Engineer: The target is a thioredoxin domain-containing protein from Heterotrichida, possibly a single domain of it.

Target sequence: MAFLGKILHSKAGNVSTSILSFKSPLLLYFSASWCPPCRSFTPILSEFYTKVNTPKKQCEIIFSTFDETKNDFDDYYEKMPWLTIPFEDKDIVINLAKKFEIESIPTLVLIDEKGNALSKSCRHEVTNKGVEALYSFKLLLSKN

Starting minibinder: MESFFEALRIFRGKFMKNSSDEEKQTVFRRLLRIIRNEEALERLFKKIKALADSSDDDDDEEVNKKVFSILDSILEEIQ

Analyst: All structures and binding outcomes here are computed by a model, not measured.

Engineer: Does the pair F4W and R9Y do anything to binding at all?

Analyst: Not really, it is predicted to be neutral. In the binder's first helix, Trp4 packs on the target's Phe66 and Ile94 as Phe4 does, and Tyr9, like Arg9, only grazes the target's Glu68. A larger nonpolar ring seems to fit at position 4, but the starting design remains the parent.

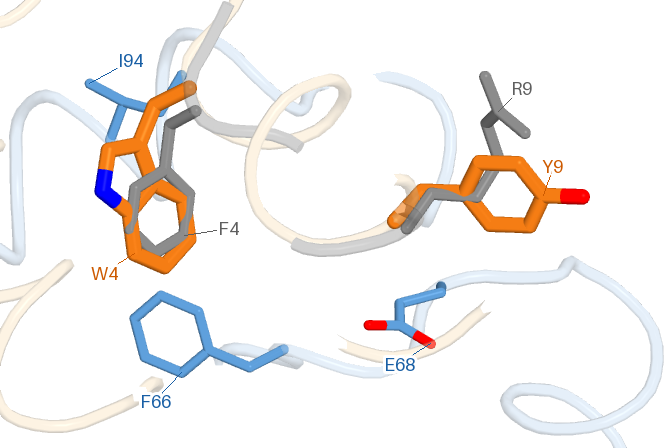
F4W and R9Y near the target's Phe66, Glu68 and Ile94, with old side chains gray, new ones orange and target residues blue. In every panel, a dashed line is a polar contact in that particular model; the text counts only contacts that most of the models share.

Engineer: Does F4Y bring about stronger binding than the parent's?

Analyst: No, predicted binding weakens sharply. Tyr4 leaves the target's Phe66 and Ile94 and merely brushes its Lys98. Tyrosine adds only a hydroxyl, so I infer that this greasy patch cannot satisfy a polar group at the ring's tip.

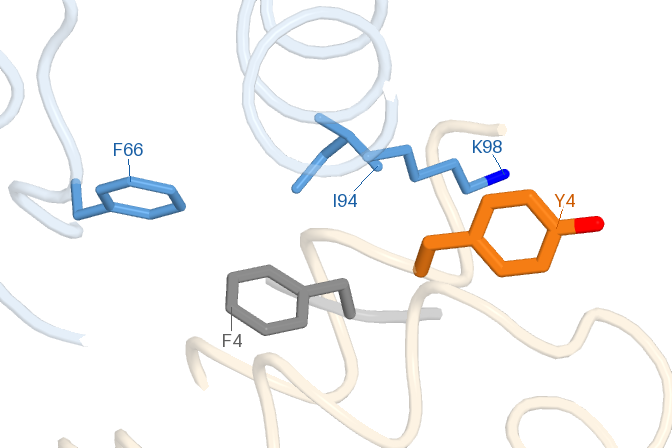
F4Y with the target's Phe66, Ile94 and Lys98.

Engineer: Which direction does affinity move with Q25M and F28Y?

Analyst: Downward, in the prediction. Both sit in the binder's second helix. Met25 packs on the target's Cys35, whereas Gln25 hardly reaches its Pro36 and Pro37. Tyr28 keeps the target's Trp34 but loses Phe66 and Ile105. A hydroxyl may be awkward among those nonpolar groups, though this variant cannot separate the edits.

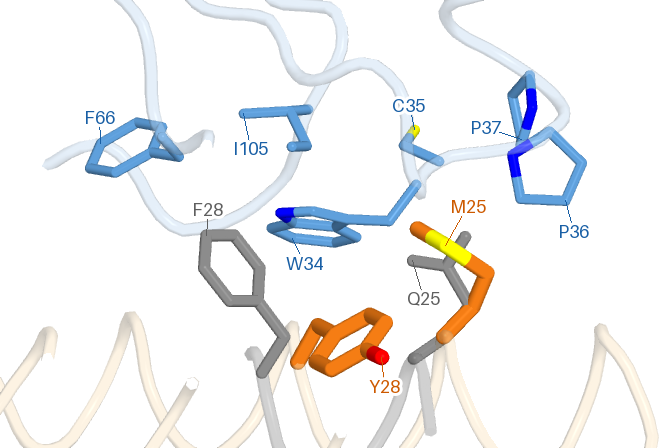
Q25M and F28Y with the target's Trp34, Cys35, Phe66 and Ile105.

Engineer: Does R9Q have any effect on binding?

Analyst: Essentially none is predicted. Gln9 skims the target's Glu68 just as Arg9 does, so the positive charge there appears to contribute little.

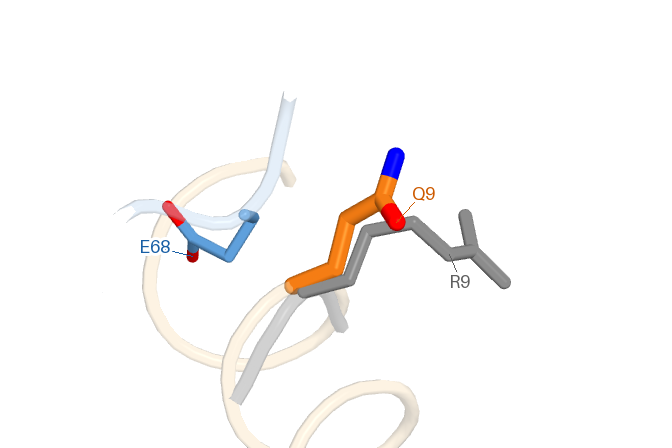
R9Q beside the target's Glu68.

Engineer: Do F5L and I35L together bind more strongly than the parent?

Analyst: No, modelled binding is weaker. In the first helix, Phe5 packs on the target's Phe66, Lys90 and Ile94, and Leu5 gives up Phe66. In the second, Leu35 keeps the packing of Ile35 on the target's Ile94 and Lys98. The lost aromatic contact is a plausible cause, but either edit could be responsible.

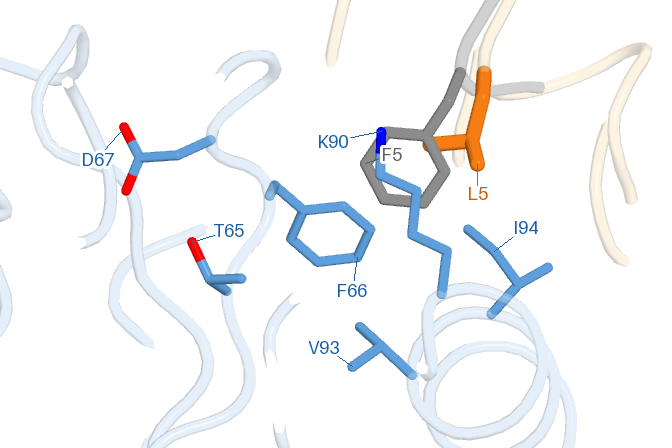
F5L with the target's Phe66, Lys90 and Ile94.

Engineer: Which way does affinity go with Q25M alone?

Analyst: Upward, by the prediction, and this variant becomes the parent. Met25 again packs on the target's Cys35, and the binder's Asp21 now rests on the target's Pro36. A flexible, nonpolar side chain probably suits this cysteine and proline surface better than an amide. This also points to F28Y as the liability in the earlier pair.

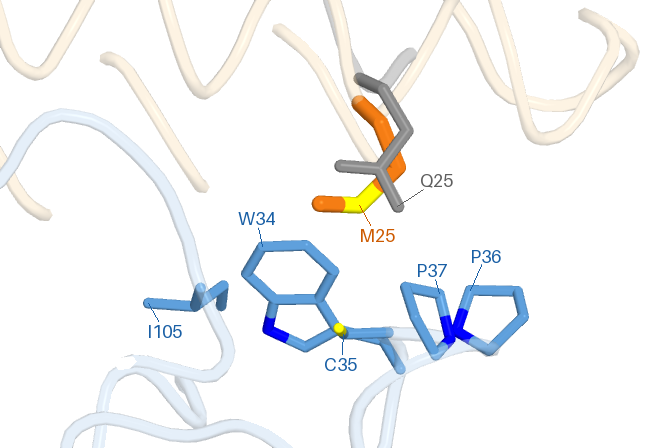
Q25M with the target's Cys35, Pro36 and Pro37.

Engineer: Do F4K and R29Y change binding at all?

Analyst: Yes, they are predicted to weaken it greatly. Lys4 finds no lasting contact, and the binder shifts on the target. In the second helix, Tyr29 keeps the packing of Arg29 on the target's Ser104 and adds a hydrogen bond to the backbone of its Ile105. I suspect the exchange of a nonpolar ring for a charge at position 4, although neither edit is isolated.

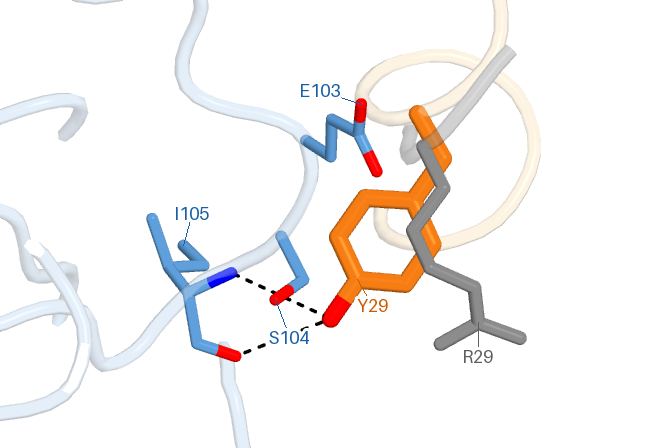
R29Y with the target's Glu103, Ser104 and Ile105.

Engineer: Does R12L give stronger binding than the parent?

Analyst: No, computed binding falls. Arg12, in the first helix, lies against the target's Trp34 and forms a salt bridge with its Glu68. Leu12 retains only Trp34. The position seems to need both a hydrocarbon stretch for the ring and a positive tip for the acid.

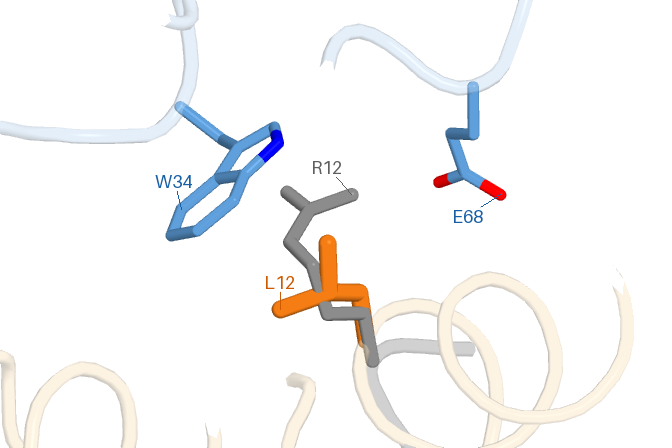
R12L with the target's Trp34 and Glu68.

Engineer: Where does affinity head with L32F?

Analyst: Down, according to the model. Leu32, in the second helix, nestles against the target's Phe66, Ile102, Glu103 and Ser104. Phe32 trades Ile102 for Ile105, while the binder's Phe28 loses Phe66 and Ile105. The bigger ring apparently crowds its neighbor off the target.

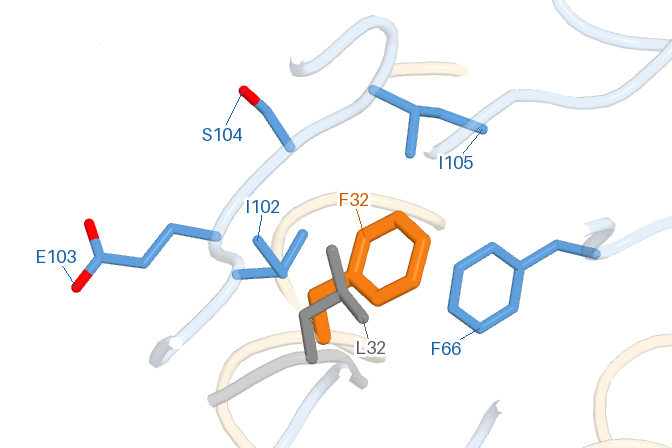
L32F with the target's Phe66, Ile102 and Ile105.

Engineer: Do R12E and R36F do anything to binding?

Analyst: Yes, a large loss is predicted. Glu12 puts a negative charge beside the target's Glu68, in place of the salt bridge. In the parent's second helix, Arg36 hydrogen-bonds to the backbone of the target's Glu101 and pairs with its Glu103. Phe36 does neither and leans on the target's Lys98. Both edits remove a positive partner from acidic loops, so both may contribute.

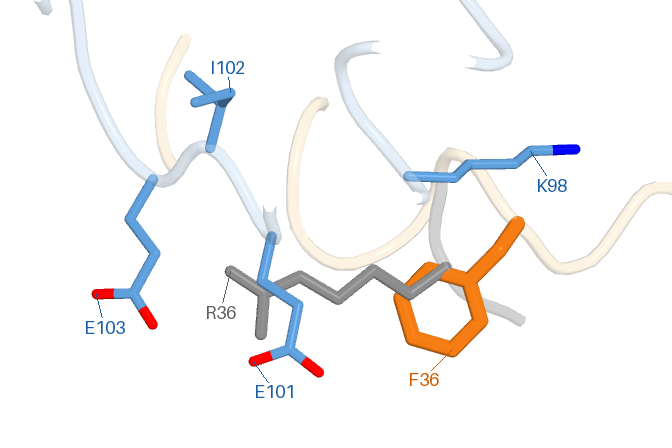
R36F with the target's Lys98, Glu101 and Glu103.

Engineer: Is binding stronger than the parent's with F28L?

Analyst: No, it is expected to be weaker. Leu28 holds on to the target's Trp34 and Ile105 but no longer reaches its Phe66. Leucine may fit this nonpolar surface less snugly, though the missing contact alone does not establish the cause.

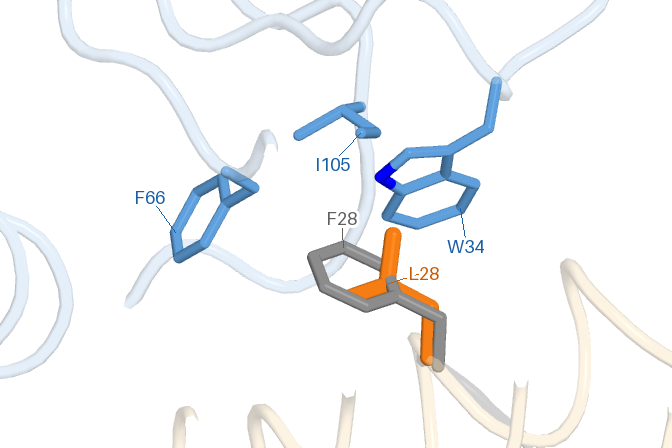
F28L with the target's Trp34, Phe66 and Ile105.

Engineer: In which direction does F5V move affinity?

Analyst: Predicted affinity drops. Val5 touches the target's Lys90 but loses Phe66 and Ile94, and the binder's Leu32 also comes off Phe66. Valine is probably too short to span this patch.

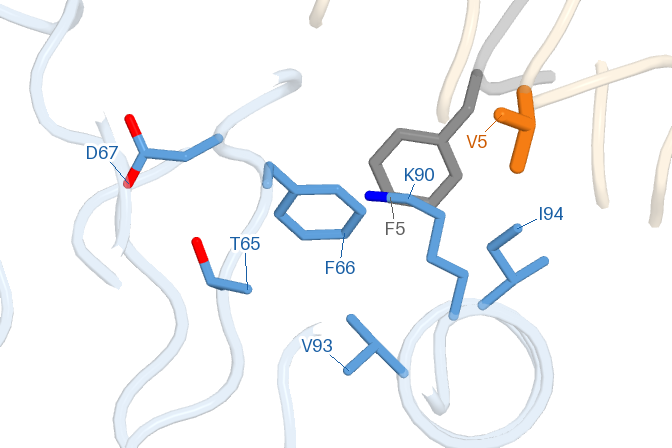
F5V with the target's Phe66, Lys90 and Ile94.

Engineer: Do F5M and F28Y affect binding?

Analyst: Yes, modelled binding is far weaker. Met5 lies on the target's Glu68 and Lys90, away from Phe66 and Ile94, and Tyr28 again keeps only the target's Trp34. Both positions let go of Phe66, which may explain the size of the loss, but I cannot divide it between them.

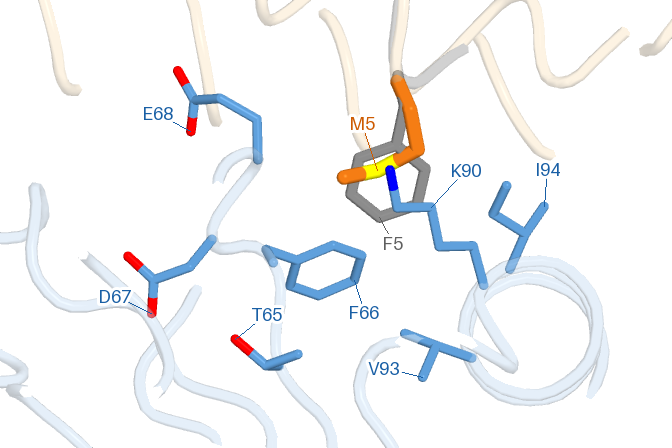
F5M with the target's Phe66, Glu68, Lys90 and Ile94.

Engineer: Does F28I bring stronger binding than the parent's?

Analyst: No, predicted binding roughly matches it, and the parent stays. Like Leu28, Ile28 packs on the target's Trp34 and Ile105 without Phe66, so a ring is not essential here. The binder's Arg29 gains a hydrogen bond to the target's Ser104, which might compensate, but the contacts do not clearly explain why isoleucine fares better than leucine.

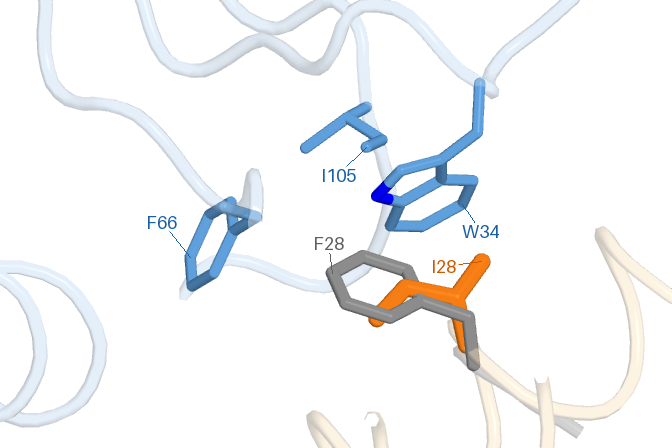
F28I with the target's Trp34, Phe66 and Ile105.

Engineer: Which way does affinity move with F5L alone?

Analyst: Downward, as computed. Leu5 keeps only the target's Lys90. Leucine, valine and methionine here all miss the target's Phe66, suggesting that position 5 needs the reach and flat face of phenylalanine. F5L could therefore account for the earlier loss alongside I35L.

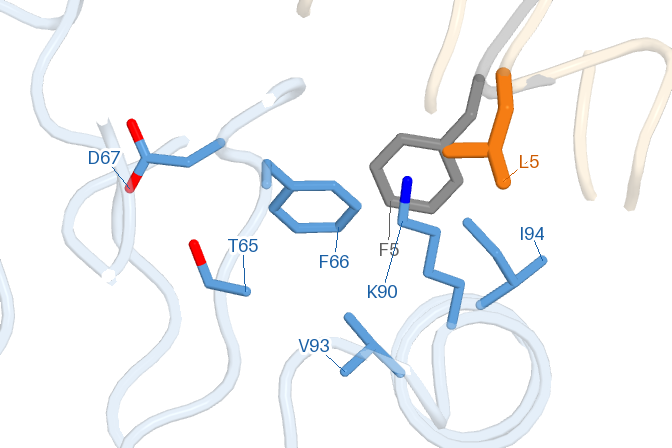
F5L with the target's Phe66, Lys90 and Ile94.

Engineer: Do F15L and I35L make any difference to binding?

Analyst: Yes, they are predicted to strengthen it greatly, and this variant becomes the parent. Position 15, in the first helix, has no stable target contact before or after. Leu35 packs on the target's Lys98 as Ile35 does, and the binder's Met25 adds packing on the target's Trp34. These contacts do not explain so large a gain. Leucine favors helices and might improve the binder's own packing, but that is conjecture, and neither edit can take the credit alone.

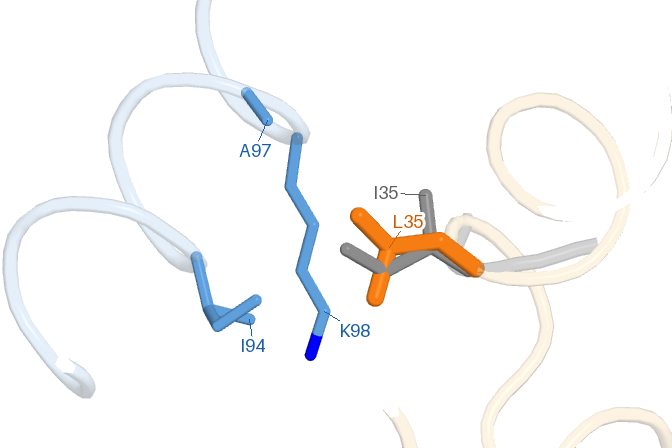
I35L with the target's Ile94, Ala97 and Lys98.

Engineer: Does F4G yield stronger binding than this parent?

Analyst: No, predicted binding is much weaker. Gly4 has no side chain to lay on the target's Phe66 and scarcely meets its Ile94. That probably leaves the patch uncovered, and glycine may also loosen the helix.

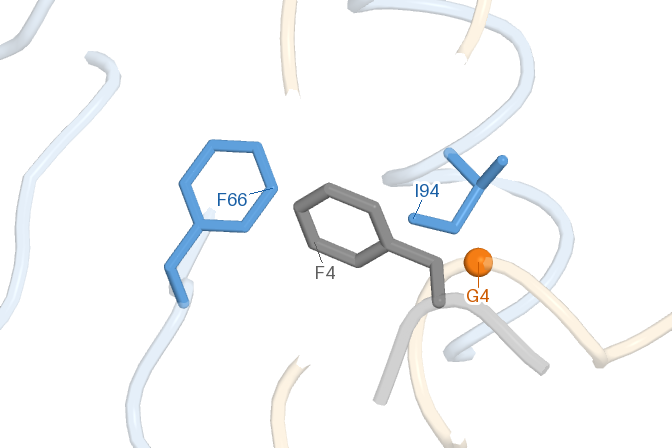
F4G with the target's Phe66 and Ile94.

Engineer: Which design is best overall?

Analyst: The one carrying F15L, Q25M and I35L. It is predicted to bind far better than the starting design, and its interface is modelled with confidence.

Its sequence is: MESFFEALRIFRGKLMKNSSDEEKMTVFRRLLRILRNEEALERLFKKIKALADSSDDDDDEEVNKKVFSILDSILEEIQ

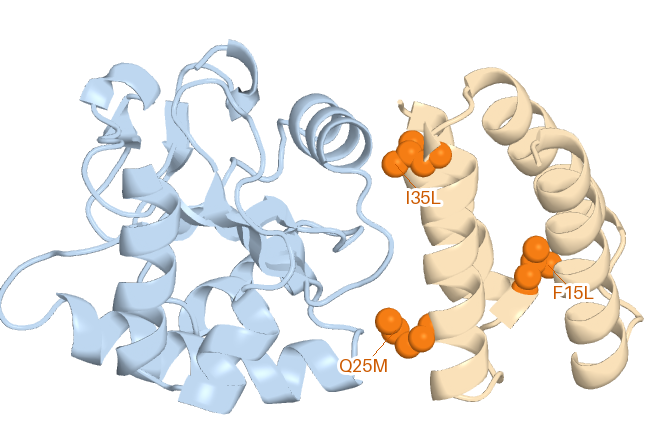
The final complex, with the target pale blue, the binder pale orange and side chains that differ from the start as orange spheres.

Engineer: What does this target want from a binder?

Analyst: The predictions favor nonpolar cover for the target's Trp34, Phe66, Ile94 and Ile105. On the binder, that means a large nonpolar ring at position 4, phenylalanine at 5, phenylalanine or isoleucine at 28, and leucine at 32. They also favor methionine at 25, against the target's Trp34 and Cys35, and leucines at 15 and 35 as a pair. Position 9 appears tolerant.

Around that core, the best design matches charges: its Arg12 meets the target's Glu68, its Arg36 the target's Glu103, and its Glu38 the target's Lys98. Of these, only Arg12 is tested alone.

The predictions argue against tyrosine at 4 or 28, glycine and probably lysine at 4, smaller side chains at 5, leucine at 28, a bulky ring at 32, and giving up the positive charge at 12.